# Reading a Greasy Groove with Polar Edges: A Minibinder against an SsgA-Family Regulator

The target is an SsgA family sporulation/cell division regulator from Actinospica, possibly a single domain of it. The binder is a helical minibinder of 91 residues. Every structure and every effect on binding described here is the output of a prediction model; none was measured at the bench.

Target sequence: MSTMTECLTAHLIIDQEAGVDFTITASYDVTDPYAVRLDFPVLGPDGHLLNWVFGRALLDEGLSGPAGEGDVHVWPCGPDLVMLELCSETGSALMALPARQVRAFLFLSYAEVPPGYEGDYIEIDRLLHDLTDRA

Starting binder sequence: SSSSERREELLSQIREKVKEAEESDDDDEEERKAKLVEILELYIELVQLNGSPYDPEIAEVAAKVFDLMRKNMPSSSIFPIFFPVLNFNRQ

The site poses a mixed chemical problem. Target strands offer hydrophobic side chains (L12, I14, V20, F22, W52, A93), and a nearby loop adds F40, P41, V42 and L43. Yet acidic D15 lies close by, and S88, T90 and S92 bring polarity to the strand that carries A93. A binder must bury greasy surface without stranding polar groups.

In the starting model, binder helix 2 covers V20, F22 and P41 with L40, I44 and V47, while K33 pairs with D15. Helix 4 places I81 and F82 among W52, L86, A93 and their neighbors. Each mutant below is compared with the working design, the best one so far.

## 1. I58V/P80E

The first mutant combines I58V in helix 3 with P80E in helix 4. It ranks lower, so the working design stays unchanged. Binder I58 only grazes target L43, whereas P80 rests against T90. Neither replacement gets a dependable placement in the model. Glutamate brings a negative charge where proline made a compact, uncharged contact, which may contribute, but the pair does not separate the two effects.

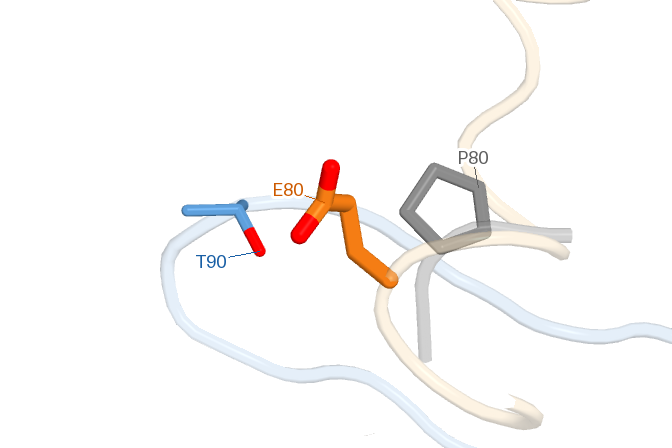
Close-up of P80E near target T90, with the old side chain gray, the new one orange and the target's residues blue. In every panel, a dashed line is a polar contact in that particular model; the text goes by what most predictions agree on, which may be fewer bonds.

## 2. I81M

This single substitution, I81M, sits in helix 4. It is computed to be unfavorable, and isoleucine remains. In the working design, I81 is surrounded by target W52, L86, C87, S88, S92 and A93. Methionine is also hydrophobic, but the model gives it no reliable position. Its longer, more flexible side chain may suit these close surroundings less well.

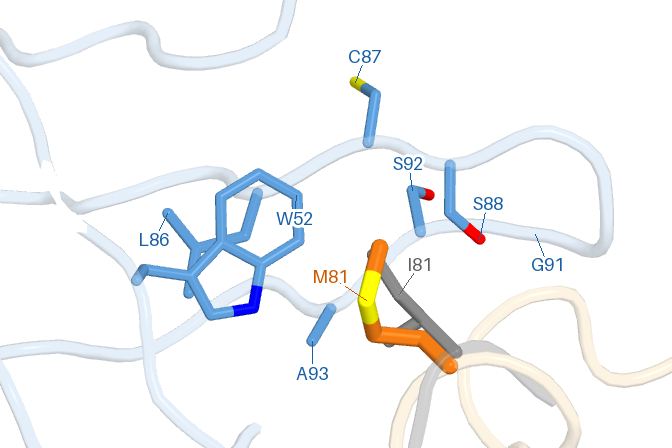
Close-up of I81M with target residues W52, L86, C87, S88, G91, S92 and A93.

## 3. V37Q/I78W

Here V37Q in helix 2 joins I78W in helix 4. The mutant ranks far lower and is set aside. Binder V37 lightly touches target I14, G19 and V20, while I78 lies against A93. The new contacts cannot be read with confidence. One plausible burden is the polar glutamine at a hydrophobic edge; the much larger tryptophan could be another, and the pair cannot apportion the loss.

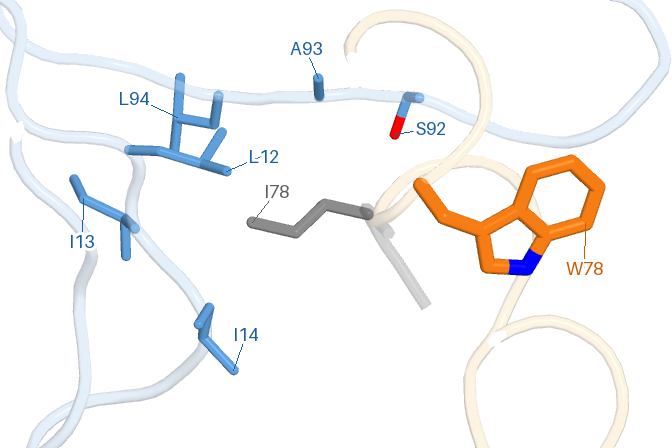
Close-up of I78W, laid onto the earlier design's pose, with target residues L12, I13, I14, S92, A93 and L94.

## 4. I81M/N87V

I81M returns, now accompanied by N87V in the loop after helix 4. The combination is computed to be strongly unfavorable, leaving the working design as before. I81 has the broad contacts already described, and N87 shares a backbone-to-backbone hydrogen bond with target P45. No trustworthy interface emerges for either new residue. Methionine was also unfavorable alone; what valine adds cannot be isolated from this result.

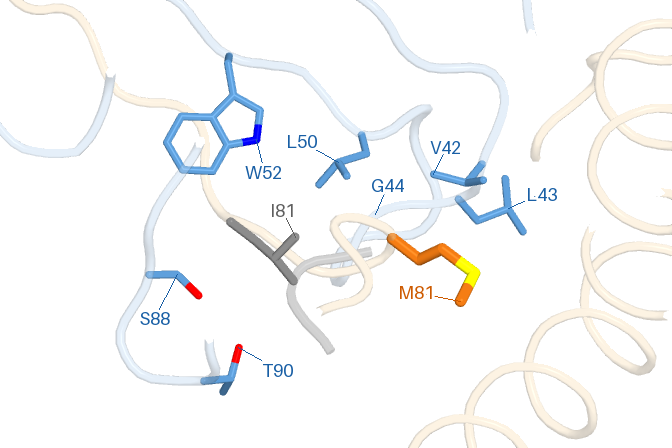
Close-up of I81M, laid onto the earlier design's pose, with target residues V42, L43, G44, L50, W52, S88 and T90.

## 5. I58H/F88K

This mutant pairs I58H in helix 3 with F88K in the C-terminal loop. It falls far down the ranking and is not carried forward. I58 makes only slight contact with target L43; F88 lies over D46 and G47. Lysine could in principle attract the acidic D46, but the model shows no dependable contact of that kind. Losing phenylalanine's aromatic surface may matter, though I58H changes at the same time.

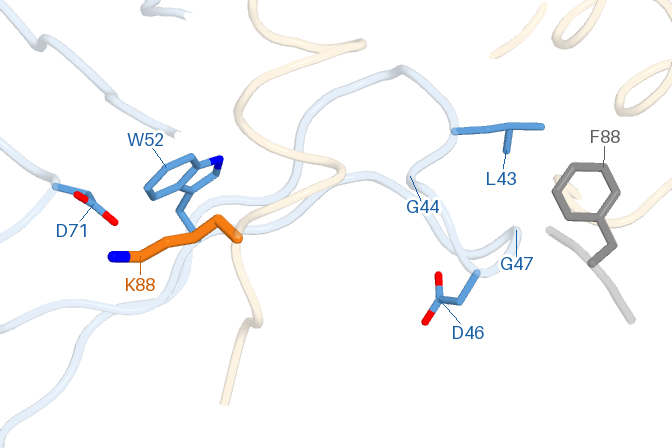
Close-up of F88K, laid onto the earlier design's pose, with target residues L43, G44, D46, G47, W52 and D71.

## 6. L40R/V85K

L40R in helix 2 is combined with V85K in the loop beyond helix 4. The result is computed to be highly unfavorable, and both original residues stay. Binder L40 packs against target V20, while V85 merely brushes P45. Neither basic replacement has a settled place at the interface. Putting arginine's charge beside a hydrophobic valine is a likely cost, but the contribution of V85K remains unknown.

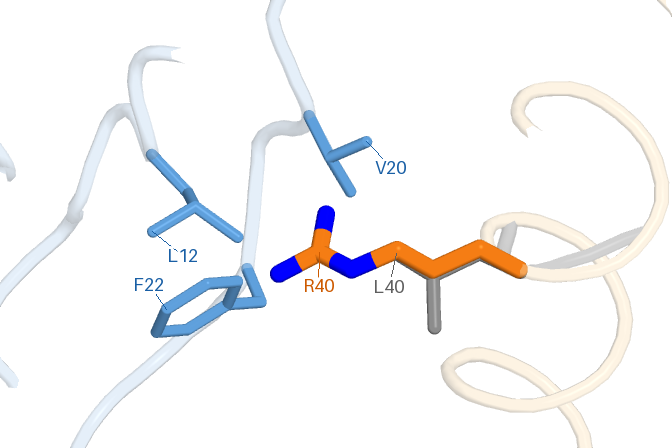
Close-up of L40R, laid onto the earlier design's pose, with target residues L12, V20 and F22.

## 7. L40F

The only substitution is L40F, in helix 2. It ranks higher and becomes the working design. Leucine's contact with target V20 gives way to a phenylalanine contact with L12. Elsewhere, binder F82 loses M95 and L86 loses L43, so the gain does not come from a simple increase in contacts. The larger aromatic side chain may find a better hydrophobic partner in L12.

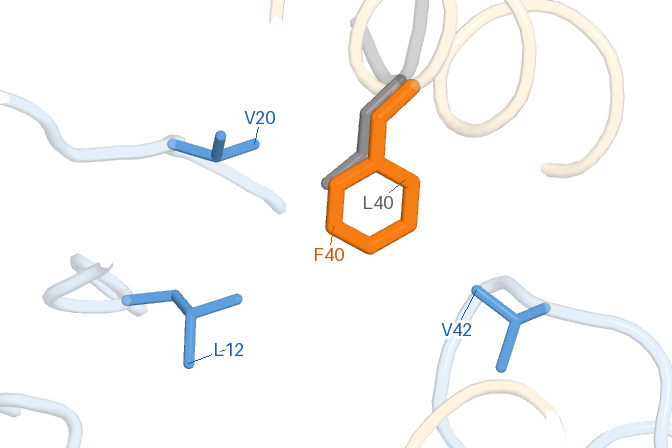
Close-up of L40F with target residues L12, V20 and V42.

## 8. Q48K/A59I

Q48K in helix 2 and A59I in helix 3 are tested together. The mutant is computed to be far less favorable, so the L40F design continues. Q48's side chain hydrogen-bonds to the backbone of target T23 and also touches P41; A59 barely reaches L43. The replacements have no reliably modelled contacts. Exchanging neutral glutamine for charged lysine may disturb the polar contact, but A59I could also contribute.

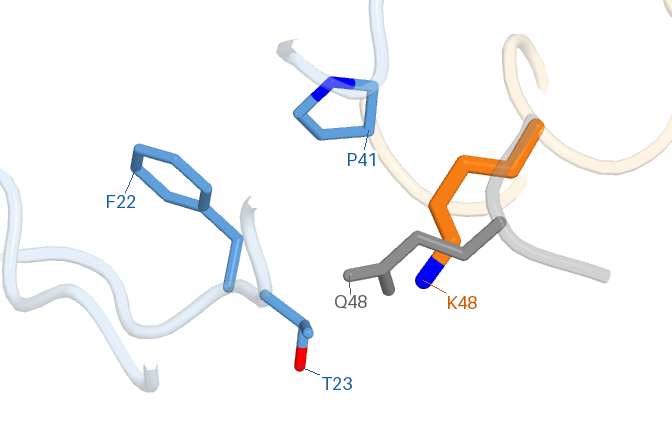
Close-up of Q48K with target residues F22, T23 and P41.

## 9. I44M/A59L

I44M in helix 2 is joined by A59L in helix 3. This mutant ranks far lower, and neither substitution is kept. Binder I44 packs against target F22 and P41, whereas A59 makes a marginal contact with L43. The model offers no clear replacement for these contacts. Methionine's flexibility may be a disadvantage beside F22 and P41, while the larger leucine at 59 leaves the cause unresolved.

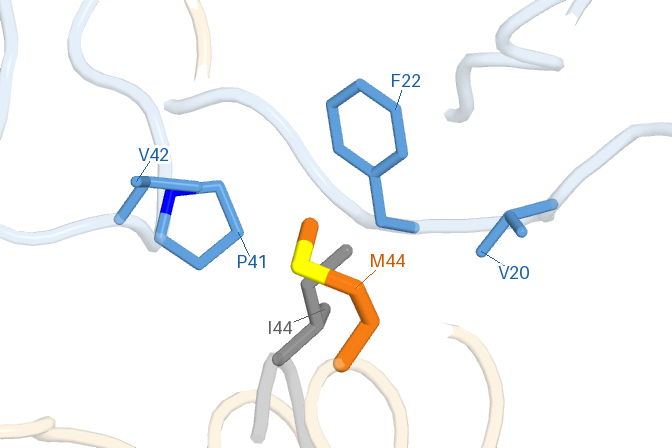
Close-up of I44M with target residues V20, F22, P41 and V42.

## 10. I78F/P80A

Two nearby helix 4 residues change: I78F and P80A. The mutant is computed to be much more favorable and becomes the working design. At 78, contact with target I14 expands to L12, I14 and A93, consistent with phenylalanine's larger hydrophobic surface. A80 keeps T90 but loses G91. Binder V47, Q48 and P53 gain L43, F22 and G47 respectively, while Y54 loses its hydrogen bond and packing with H48. The benefit belongs to the pair.

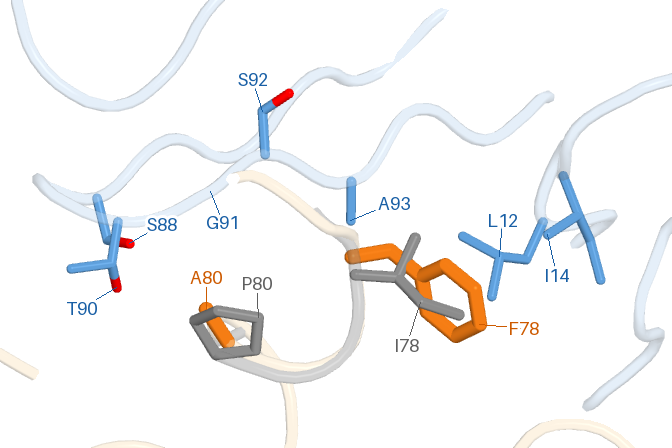
Close-up of I78F and P80A with target residues L12, I14, S88, T90, G91, S92 and A93.

## 11. S76V/F78A

S76V and F78A both alter helix 4. Together they rank far lower, so S76 and F78 remain. The backbone-to-backbone hydrogen bond between binder S76 and target T90 disappears, and V76 finds no steady partner. A78 retains I14 but loses L12 and A93, as expected for a much smaller side chain. The binder also shifts: F79 gains I14, while V47, I81 and F82 lose L43, G91 and F22.

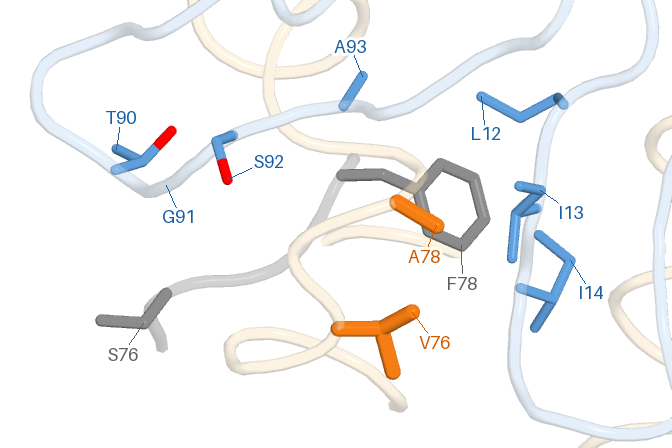
Close-up of F78A and S76V with target residues L12, I13, I14, T90, G91, S92 and A93.

## 12. K33I/I81V

K33I in helix 2 accompanies I81V in helix 4. The mutant is computed to be strongly unfavorable and is discarded. Binder K33 lightly touches target I14 and D15; I81 contacts W52, L86, C87, S88, G91, S92 and A93. Confidence in both replacement contacts is lacking. Isoleucine cannot offer lysine's positive charge to D15, and valine is smaller than isoleucine, but their separate effects are unknown.

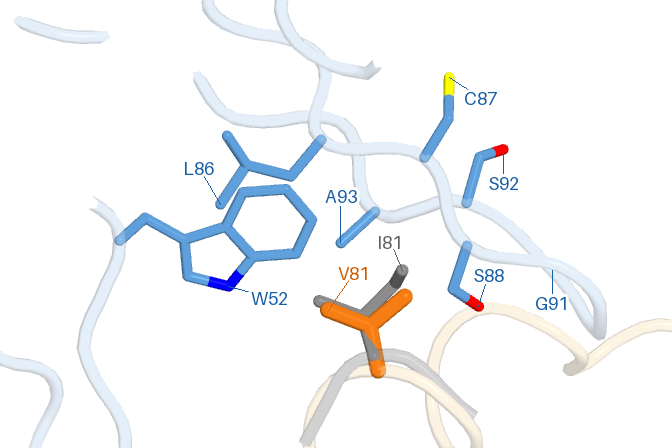
Close-up of I81V with target residues W52, L86, C87, S88, G91, S92 and A93.

## 13. F66Y/I81P

F66Y in helix 3 and I81P in helix 4 form the next mutant. It ranks higher and becomes the working design. Y66 packs on target V42 and L43, and its side chain hydrogen-bonds to L43's backbone, a polar option phenylalanine lacks. P81 gives up C87 and S88 but keeps W52, L86, G91, S92 and A93, with its own backbone hydrogen-bonding to W52. S76 loses its hydrogen bond to T90, and F78 loses L12 and A93. The shared gain cannot be assigned to either edit.

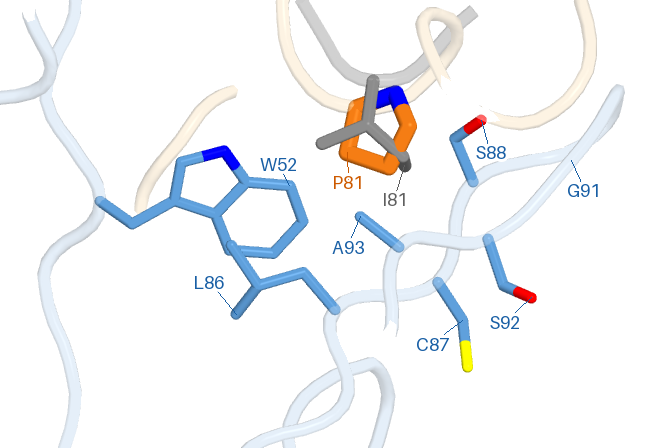
Close-up of I81P with target residues W52, L86, C87, S88, G91, S92 and A93.

## 14. I44V/S77K

I44V in helix 2 is paired with S77K in helix 4. The pair is computed to be favorable, and both substitutions enter the working design. V44 still packs against target F22 and P41, so the smaller hydrophobic side chain appears sufficient there. K77 preserves the backbone-to-backbone hydrogen bond with S92. Binder F40 gains F22 and F83 gains V42, although Y66 loses its hydrogen bond to L43. These contacts do not reveal which edit helps.

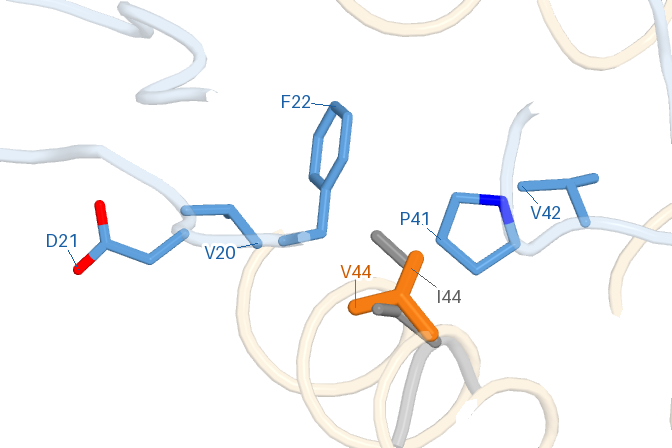
Close-up of I44V with target residues V20, D21, F22, P41 and V42.

## 15. F40R/Y66L

F40R in helix 2 is tested with Y66L in helix 3. This mutant ranks far lower, and the aromatic residues stay. Binder F40 now spans target L12, V20, F22 and V42, while Y66 has no steady target contact. The replacements lack a convincing modelled interface. Arginine's charge is a poor match for that hydrophobic group, a likely contributor, though the effect of Y66L is not isolated.

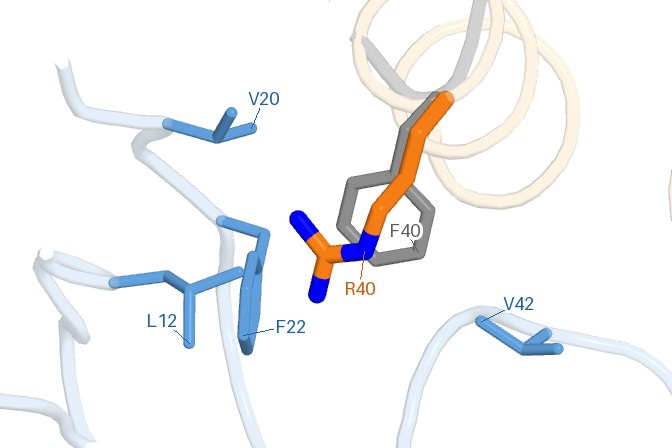
Close-up of F40R, laid onto the earlier design's pose, with target residues L12, V20, F22 and V42.

## 16. F82L

F82L is a lone substitution in helix 4. It is computed to be unfavorable, so phenylalanine is retained. Binder F82 reaches target L12, F40, V42, L50, A93 and M95; L82 keeps only F40 and L50. P81 gains G91, but the mutant still ranks lower. Leucine remains hydrophobic but lacks the aromatic ring, and its smaller reach plausibly explains the loss.

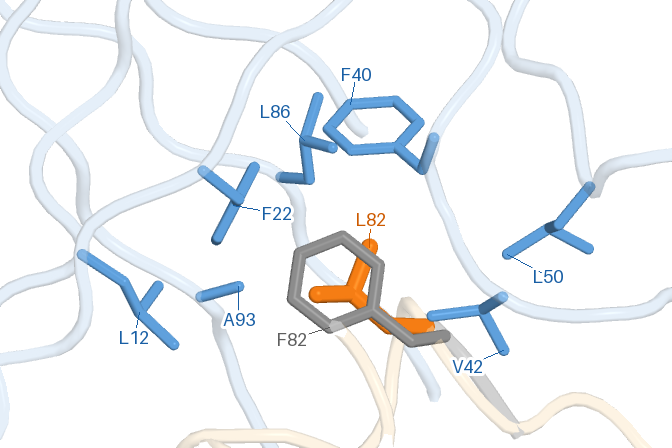
Close-up of F82L with target residues L12, F22, F40, V42, L50, L86 and A93.

## 17. K33Y/Y54R

K33Y in helix 2 and Y54R in a loop are changed together. The mutant ranks lower, leaving the working design intact. Y33 keeps target I14 and adds a side-chain hydrogen bond to its backbone, but loses lysine's salt bridge with D15. R54, like Y54, barely meets H48. Binder R90 gains a salt bridge with target E89, and P81 gains G91. Against this, F40 loses F22 and F78 loses I14. Losing the charge pairing with D15 may outweigh the gains.

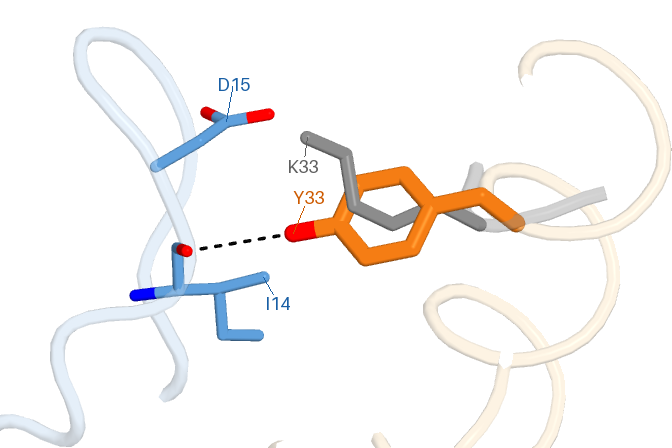
Close-up of K33Y with target residues I14 and D15.

## 18. M73T/P81D

M73T lies in the loop before helix 4, and P81D lies within that helix. Their combination is computed to be far less favorable and is rejected. Binder M73 packs on target T90; P81 contacts W52, L86, S92 and A93 and makes a backbone hydrogen bond to W52. The model cannot place either replacement securely. Aspartate's charge is poorly suited to the hydrophobic part of these surroundings, but M73T may share responsibility.

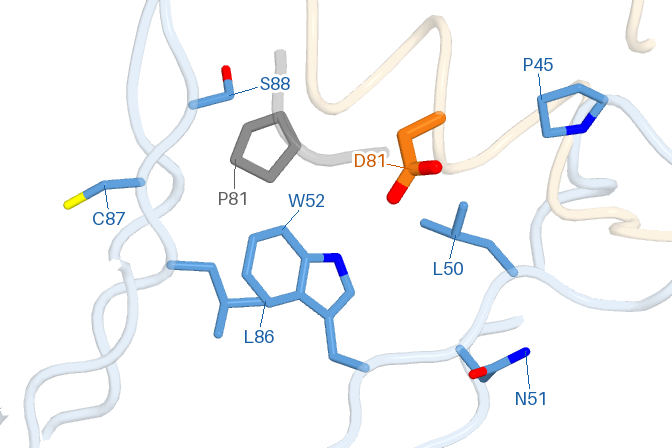
Close-up of P81D, laid onto the earlier design's pose, with target residues P45, L50, N51, W52, L86, C87 and S88.

## 19. K33L/A80V

K33L in helix 2 is combined with A80V in helix 4. The mutant ranks far lower, and the working design keeps lysine and alanine. L33 only skims target I14, D15 and A18, with no salt bridge to D15. V80 keeps G91 but loses T90. Meanwhile, P81 loses its backbone hydrogen bond to W52, F40 loses F22, and F83 loses V42. Removing lysine's charge is a plausible cost; valine's extra bulk may be another.

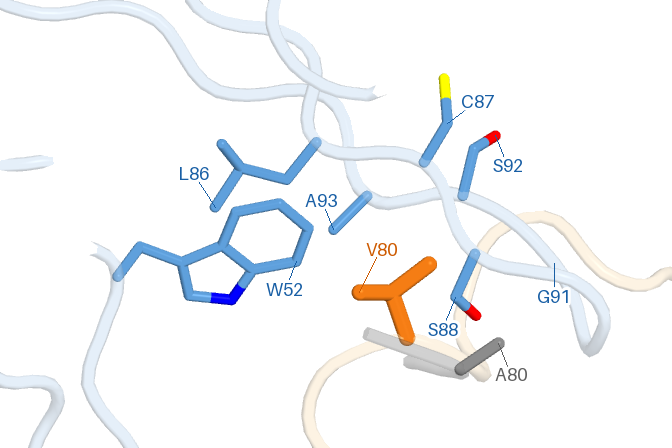
Close-up of A80V with target residues W52, L86, C87, S88, G91, S92 and A93.

## The design that results

The best design overall is the mutant from section 14. It carries L40F, I44V, F66Y, S77K, I78F, P80A and I81P, and is computed to be far more favorable than the starting binder.

Final binder sequence: SSSSERREELLSQIREKVKEAEESDDDDEEERKAKLVEIFELYVELVQLNGSPYDPEIAEVAAKVYDLMRKNMPSSKFFAPFFPVLNFNRQ

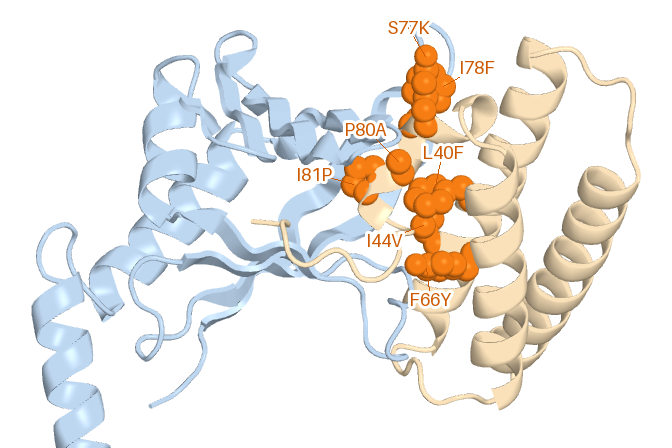
The whole final complex, with the target pale blue, the binder pale orange, and side chains that differ from the start shown as orange spheres.

## What this target wants from a binder

The predictions favor aromatic side chains at the hydrophobic center. Position 40 prefers phenylalanine to leucine in a direct comparison, and F40 finally packs on target L12, V20, F22 and V42. Arginine there ranks far lower both times, always with a partner edit. At 82, phenylalanine outranks leucine directly. At 78, phenylalanine belongs to a favorable pair, while tryptophan and alanine appear in unfavorable ones: hydrophobic character alone is not enough.

Near D15, the predictions favor keeping lysine at 33. Isoleucine, tyrosine and leucine all lose its positive charge and rank lower, though each arrives with another change. Q48 also merits keeping for its side-chain hydrogen bond to T23's backbone; its lysine replacement was tested only in a pair.

Around W52, T90 and G91, compact residues look suitable. Alanine at 80 and proline at 81 both arrive in favorable pairs. Glutamate or valine at 80, and valine or aspartate at 81, occur only in unfavorable ones; methionine at 81 is unfavorable even alone. At 44, valine maintains contact with F22 and P41 within a favorable pair, whereas methionine belongs to an unfavorable one.

The advice is to build around F40 and F82, preserve K33 opposite D15, and keep helix 4 compact at 80 and 81. Avoid charge against the hydrophobic center, and do not judge a substitution by its number of contacts alone. Where edits came together, single-substitution comparisons would be the clearest next step.